# Side-chain swaps in a minibinder for a polymerase beta nucleotidyltransferase domain protein

The target is a polymerase beta nucleotidyltransferase domain-containing protein from the Terrabacteria group, possibly one domain of a longer chain. The site is mostly helical and mixes aromatic and aliphatic side chains with charged and polar ones.

Target sequence: MGTKPGLLGEDQRARLADAFKDYPCIIAAYQYGSTVRGLAGMLSDLDIALLLDETAPTGVALARVEGLLAHRIFRVLNGGPREVDVVSLNKCSLSFQHTVLRTGQVIYDANPEARRHYEWKVIQAYLDFEPTLRWMRRFQREGWLRRCGLT

The starting minibinder, 91 residues long: MSDEELRELAERMNEELYSASSPEELERLLESYPPGQAEFAEILLPGMIRKAKIALADPDISPSLRATAEEGLPQFKADLEIVREFIRRNQ

In silico complex, binder last:
């Protein structure tokens, strides 16, 4: 159960949880990339994506948090991965966010309800919205005319 | 309404519909909408259902995203019936 090469085990995730807890703005963290898909046959980079709430720092301050976390995770794992990378989902493209959600594994889950809400928003935003908009435009033109007198 | 305004409305309503956690909350939400807007919910929910089904059909979908979509699908189907009844009785 969850013992694929490259995936963080339960003990490793528990040790990392202390690092994540120091940052209350972290809703959840995902492991993504080759280590999740079982492509890690050699020493590999560990890729972590953070889902952050609205209290998170921005700009340079956020980059500093990402760097400090990457360093701390690297030290906690003591020679496991060759490098650790930490990025924040909220500032990434929708396409990247979807890729991380589609293929990544949740390794830290401080607010499951907020995480599920975010995941749903990405599903809705990433997939083609045009069929829905087409129906709304049609309804607006046709239904509004029929229902003018109802309001 | 412009295409941009419709998209913004759709995104806002999708979030509101998803967040309504009980039939009672959904009814209150529908009652809060200006005339004509509740009918957009009847258009939006089939779209939400379609998108959940597309996500579930993805063989590479992560367990987390699969669970999110699996939870949403029956909720949206039930919500759609509530919305349809709401619209019928308010015509």
């Amino acid at each position: 159960m969850g013992t694929k090469p490259g995936l963080l085990g339960e003990d490793q995730r528990a040790r990392l949880a202390d690092a994540f807890k120091d940052y209350p703005c972290i809703i959840a963290a995902y492991q993504y990339g080759s280590t999740v898909r079982g492509l890690a046959g050699m020493l590999s980079d560990l890729d972590i994506a953070l889902l952050l709430d609205e209290t998170a720092p921005t700009g340079v301050a956020l980059a500093r948090v990402e760097g400090l976390l990457a360093h701390r995770i690297f030290r906690v794992l003591n020679g496991g991965p060759r490098e650790v990378d930490v990025v924040s989902l909220n500032k990434c493209s929708l396409s990247f966010q979807h890729t991380v959600l589609r293929t990544g594994q949740v390794i830290y889950d401080a607010n499951p309800e907020a995480r599920r809400h975010y995941e749903w928003k990405v599903i809705q935003a990433y997939l083609d919205f045009e069929p829905t908009l087409r129906w709304m435009r049609r309804f607006q033109r046709e239904g509004w005319l029929r229902r003018c007198g109802l309001t | 309404m412009s295409d941009e305004e419709l998209r913004e409305l759709a995104e806002r309503m999708n979030e509101e519909l998803y967040s309504a956690s009980s039939p009672e909350e959904l009814e209150r939400l529908l009652e809060s909408y200006p005339p004509g807007q509740a009918e957009f919910a009847e258009i939006l929910l089939p779209g939400m259902i379609r998108k959940a089904k597309i996500a579930l059909a993805d063989p590479d979908i992560s367990p987390s995203l699969r669970a999110t979509a699996e939870e949403g699908l029956p909720q949206f189907k039930a919500d759609l019936e509530i919305v349809r009844e709401f619209i019928r009785r308010n015509q």

All structures and outcomes here come from computed predictions of the interface, and none has been checked by experiment. Each step applies its swaps to the current lead, the best design so far, and is judged against it.

## 1. G47Y

What is the expected affinity change for the G47Y variant? A large decrease.

Binder Gly47, in helix 3, only grazes target Thr132. With tyrosine there, the binder cannot be placed reliably on the target. A bulky ring probably does not fit where the helix passes so close. The starting design remains the current lead.

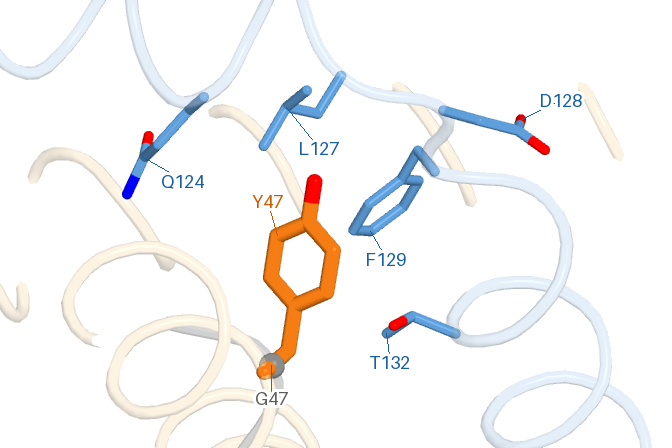
G47Y near target Gln124, Asp128 and Thr132, with the old side chain in gray, the new one in orange and target residues in blue. Throughout, dashed lines are the polar contacts of just the one model drawn; only those that persist from model to model count as bonds in the text.

## 2. F40L/T68V

Is predicted binding lost with F40L/T68V? No, it improves.

In helix 3, binder Phe40 lies against target Met136 and Phe139, whereas leucine keeps only Met136. In helix 4, replacing binder Thr68 with valine gives up a hydrogen bond to target Glu119, preserves the packing against Glu119 and Trp120, and adds Arg116. Nearby contacts also shift, with binder Arg7 moving from target Leu133 to Phe129.

Valine has a methyl in place of threonine's hydroxyl, which may suit a surface formed by a tryptophan and the carbon stems of charged residues. Neither swap can be credited alone, and both are carried forward.

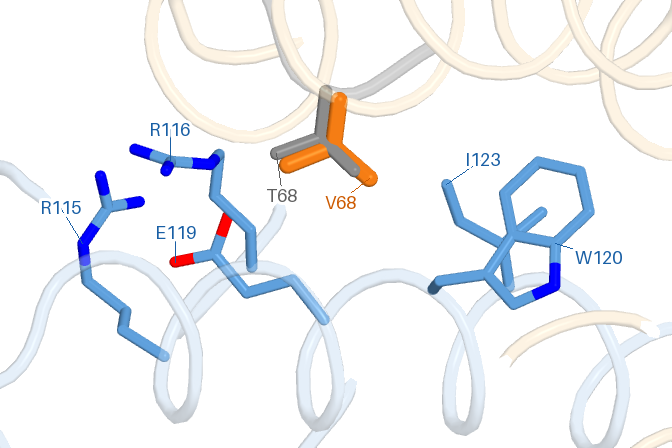
T68V among target Arg116, Glu119, Trp120 and Ile123.

## 3. S62A/L65E

S62A/L65E would impair recognition of the target. True? True, recognition is predicted to suffer badly.

In the current lead, binder loop residue Ser62 hydrogen-bonds to the backbone of target Leu101 and Arg102. Binder Leu65, in helix 4, nestles against target Leu101, Glu119 and Ile123. The variant has no dependable bound arrangement. Alanine removes a hydroxyl, and glutamate brings a negative charge to a largely greasy patch beside target Glu119. Either could be responsible, and both are dropped.

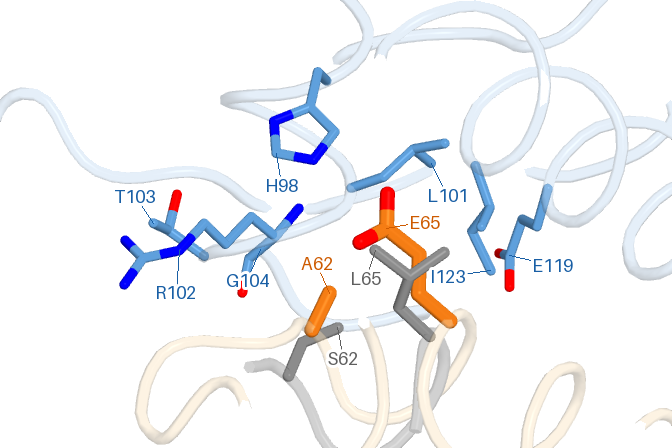
S62A/L65E laid onto the earlier design's pose, near target Leu101, Arg102, Glu119 and Ile123.

## 4. G36A/E71M

What does G36A/E71M do to modelled binding? It weakens it sharply.

Binder Glu71, in helix 4, forms a salt bridge with target Arg116 that methionine cannot make. Binder Gly36 sits in a loop with no lasting target contact, but glycine permits backbone angles that alanine resists. Lost charge pairing or a strained loop might be at fault, though the variant's placement is too uncertain to tell. Neither swap is kept.

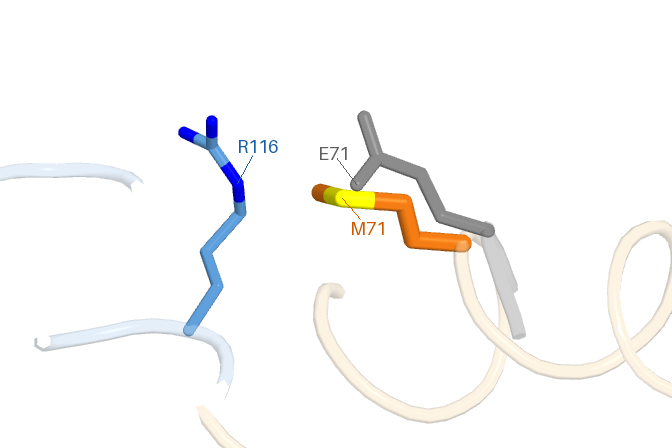
E71M laid onto the earlier design's pose, beside target Arg116.

## 5. Q75R

How is affinity expected to change with Q75R? It rises by a large margin.

Neither glutamine nor arginine at binder position 75, in helix 4, makes a persistent contact with the target, so the contacts do not explain the gain. An effect on the binder's own helix or overall charge is possible. Q75R joins F40L/T68V in the current lead.

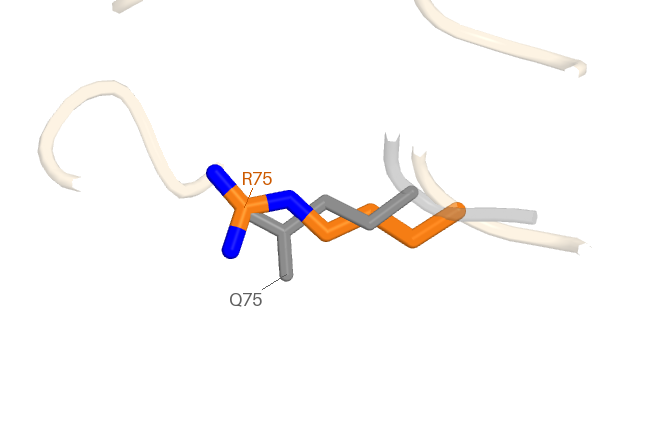
Q75R, with no target residue close enough to be drawn.

## 6. D3E/L65M

Is binding lost with D3E/L65M? Yes, predicted binding declines.

Binder Asp3, in helix 1, touches target Leu133 and forms a salt bridge with Arg137. Here glutamate keeps the Leu133 contact but loses the bridge and sits near the like charge of target Glu130. Methionine at binder position 65 retains target Leu101 and Ile123 while trading Glu119 for Arg102.

Elsewhere, binder Ala55 leaves target Ile123, and binder Glu15 gains a salt bridge with target Lys121. The poorer charge pairing at position 3 may contribute in this variant, but the step cannot separate the swaps. Both are discarded.

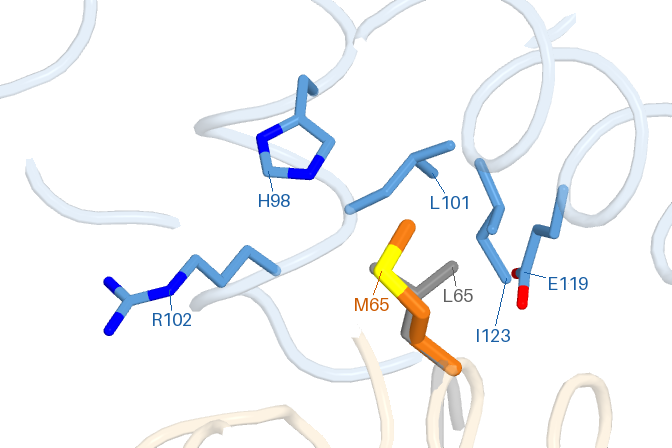
L65M among target Leu101, Arg102, Glu119 and Ile123.

## 7. G47S

Is it true that G47S would impair recognition? No, predicted recognition stays steady.

Binder Gly47 only brushes target Gln124 and Thr132, while serine rests against Thr132 and hydrogen-bonds to it. A small polar group appears to fit where tyrosine did not. However, binder Arg50 loses its hydrogen bond to the backbone of target Asp128, and binder Leu9 leaves target Leu150, which may offset the new bond. The current lead is unchanged.

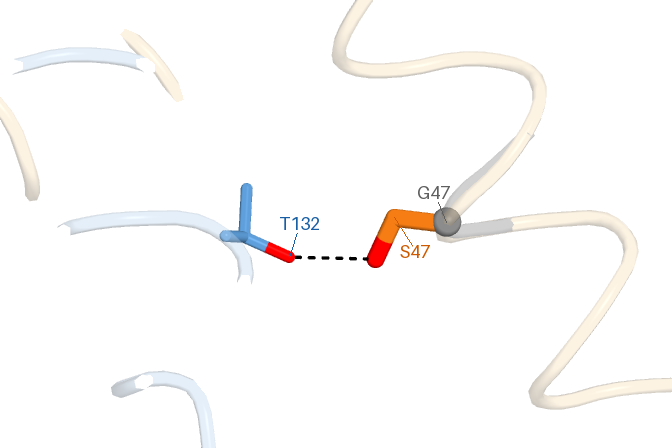
G47S beside target Thr132.

## 8. S19V/L65M

What does S19V/L65M do to computed binding? Nothing notable.

Binder position 19, in helix 1, has no regular target partner as serine or valine. Binder Met65 again exchanges target Glu119 for Arg102, and some outlying contacts lapse, including that of binder Glu39 with target Trp144. Methionine seems an acceptable hydrophobic substitute, so it is unlikely to explain step 6 by itself. Neither swap is adopted.

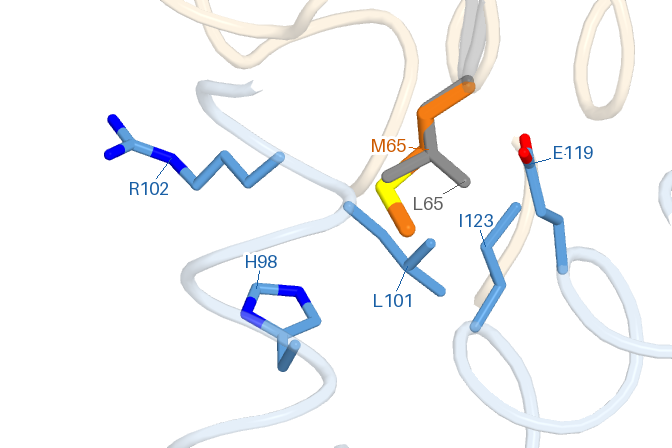
L65M with target His98, Leu101, Arg102, Glu119 and Ile123.

## 9. G47S/P74A

What is the expected affinity change for G47S/P74A? An increase.

Binder Ser47 again hydrogen-bonds to target Thr132, and binder Arg50 again releases the backbone of target Asp128. Binder position 74, in helix 4, does not engage the target as proline or alanine.

Since G47S alone changes little, the gain points to P74A, by itself or together with the serine. Proline lacks the backbone NH used in helical hydrogen bonds, so alanine may steady the helix that carries binder Leu65 and Val68. Both swaps enter the current lead.

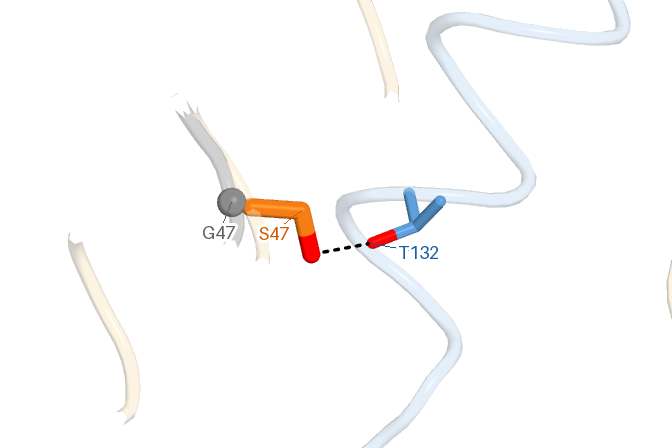
G47S next to target Thr132.

## 10. Y18S

Is binding lost with Y18S? Yes, it is predicted to fall steeply.

Binder Tyr18, in helix 1, lies against target His117 and Trp120. Serine forms a hydrogen bond to Trp120 but gives up that packing. The broad ring surface appears to be worth far more here than the new polar contact, and tyrosine stays.

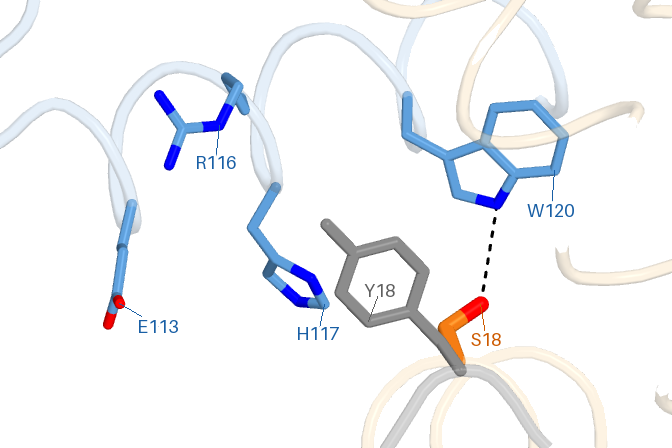
Y18S near target Glu113, Arg116, His117 and Trp120.

## 11. K51R

K51R would impair recognition of the target. True? Not true; modelled recognition is about the same.

Binder Lys51, in helix 3, runs along target Gln124 and Leu127 and hydrogen-bonds to the Gln124 backbone. Arginine preserves all this and also bonds to the backbone of target Leu127 and Asp128. The extra bonds may merely repay the cost of taking polar groups out of water. Lysine is retained.

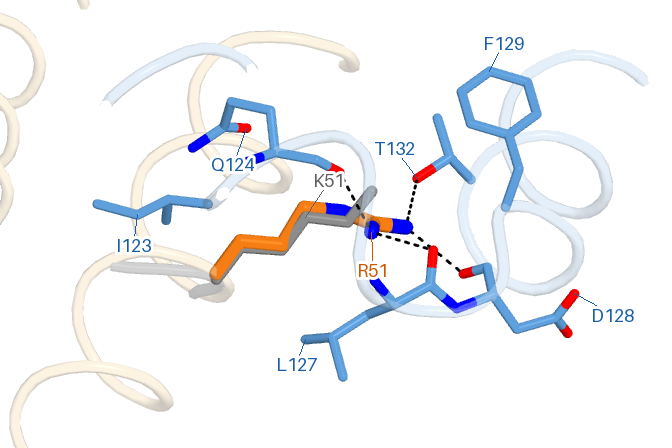
K51R beside target Gln124, Leu127 and Asp128.

## 12. D3E/L65F

What does D3E/L65F do to binding? It is expected to hold steady.

This time binder Glu3 keeps both the contact with target Leu133 and the salt bridge with Arg137. Binder Phe65 covers target Leu101, Arg102, Glu119 and Ile123, as leucine now does, and also reaches His98. Among other shifts, binder Asp60 loses its salt bridge with target Arg102. The patch seems to have room for a larger hydrophobic group, but the pair brings no net gain and is set aside.

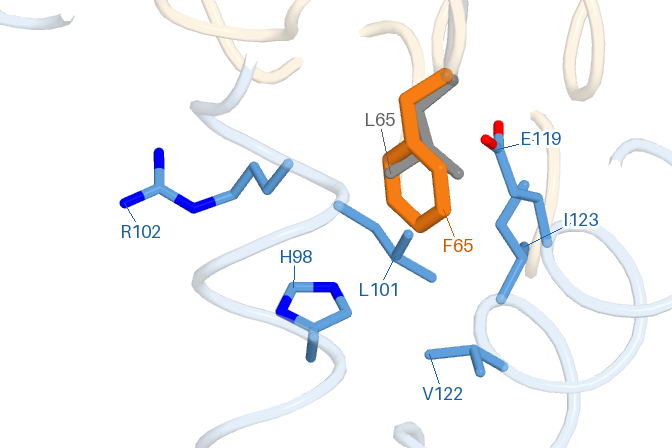
L65F among target His98, Leu101, Arg102, Glu119 and Ile123.

## 13. Q37M

What affinity change is expected for Q37M? None to speak of.

Binder Gln37, in helix 3, has no consistent target contact, whereas methionine reaches target Cys148 and Leu150. These lie near the end of the target chain, where mobility may make added packing worth little. The current lead keeps glutamine.

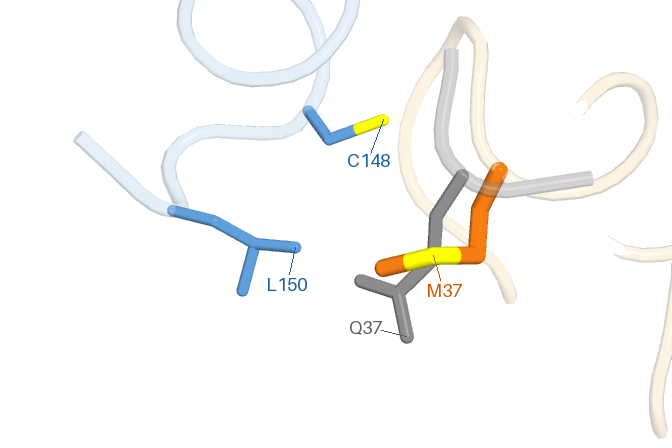
Q37M beside target Cys148 and Leu150.

## 14. P63Q

Is binding lost with P63Q? No, it is predicted to be preserved.

Neither residue at binder position 63 holds a contact with the target. This position begins helix 4, where proline is generally well tolerated, so replacing it may offer less than it would deeper in a helix. The swap is not taken up.

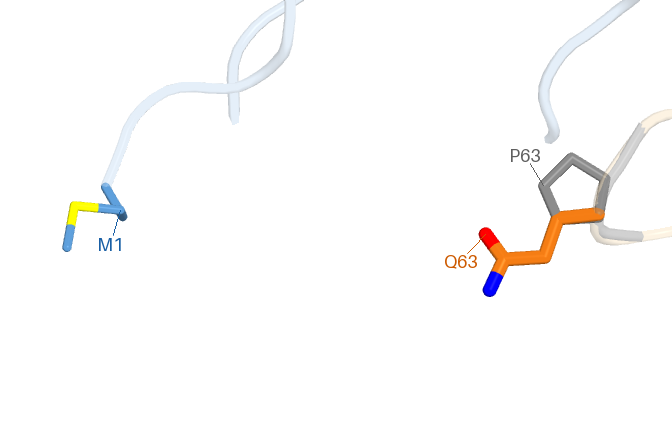
P63Q with the target's Met1.

## 15. S47N/R50A

Is it true that S47N/R50A would impair recognition? No, computed recognition hardly moves.

Asparagine at binder position 47 touches and hydrogen-bonds to target Thr132, just as serine does. Binder Arg50, a turn along helix 3, now only skims target Asp128, Pro131 and Thr132, so alanine probably sacrifices little by losing touch with them. Binder Glu39 also regains target Trp144. The current lead stands.

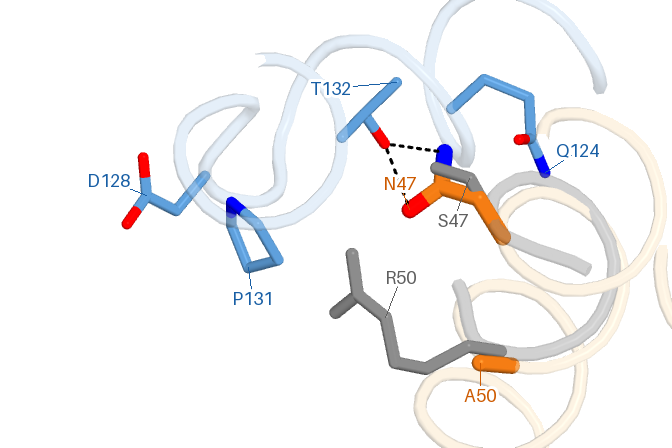
S47N/R50A near target Gln124, Asp128, Pro131 and Thr132.

## 16. D3E

What does D3E alone do to predicted binding? It leaves it much the same.

Like aspartate, binder Glu3 touches target Leu133 and pairs with Arg137. Elsewhere, binder Glu39 picks up target Trp144, while binder Asp60 loses its bridge to target Arg102 and binder Ser47 its packing against target Thr132. Either acid appears to serve at position 3, which suggests that the decline in step 6 belongs to that combination in that earlier design. Aspartate stays.

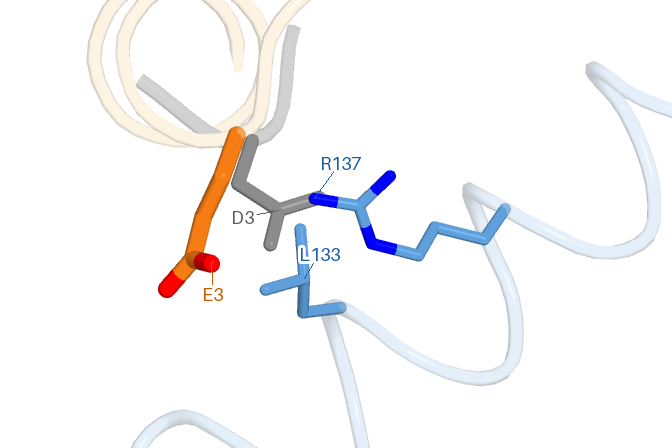
D3E beside target Leu133 and Arg137.

## What this target wants from a binder

The best design overall comes from step 9 and carries F40L/G47S/T68V/P74A/Q75R. Its interface is modelled with confidence, and its predicted binding is far better than that of the starting design.

Its sequence: MSDEELRELAERMNEELYSASSPEELERLLESYPPGQAELAEILLPSMIRKAKIALADPDISPSLRAVAEEGLARFKADLEIVREFIRRNQ

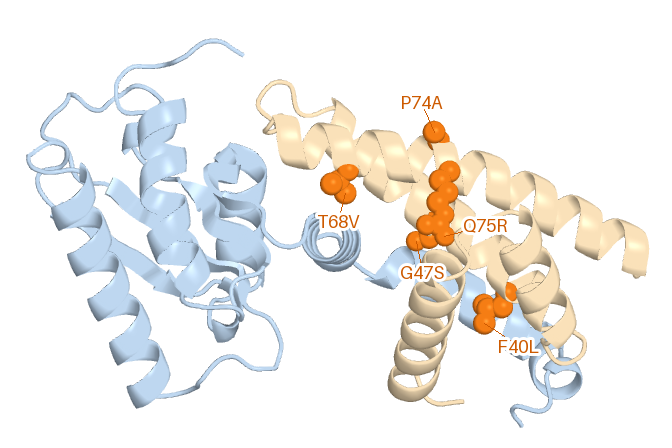
The whole final complex, with the target in pale blue, the binder in pale orange and side chains that differ from the start as orange spheres.

The predictions favor nonpolar cover around target Trp120, with an aromatic ring at binder position 18 and support from binder Met48, Ala52, Val68 and Phe76. They favor a hydrophobic residue at binder position 65, against target Leu101 and Ile123, where leucine serves and methionine or phenylalanine can be tolerated. Binder Leu6, Ala10, Leu40 and Ile43 cover the patch around target Met136 and Phe139.

The favored polar contacts border this core. An acid at binder position 3 meets target Arg137, binder Ser62 holds the backbone of target Leu101 and Arg102, and lysine or arginine at binder position 51 reaches the backbone of target Gln124. Binder position 47 accepts glycine, serine or asparagine opposite target Thr132. Away from direct contact, the predictions favor binder Arg75 and, at least alongside Ser47, Ala74.

They argue against a bulky ring at binder position 47, against shrinking binder Tyr18 to serine, and against the pairs S62A/L65E, G36A/E71M and, less strongly, D3E/L65M. Extra hydrogen bonds or peripheral packing do not by themselves raise expected affinity in these steps.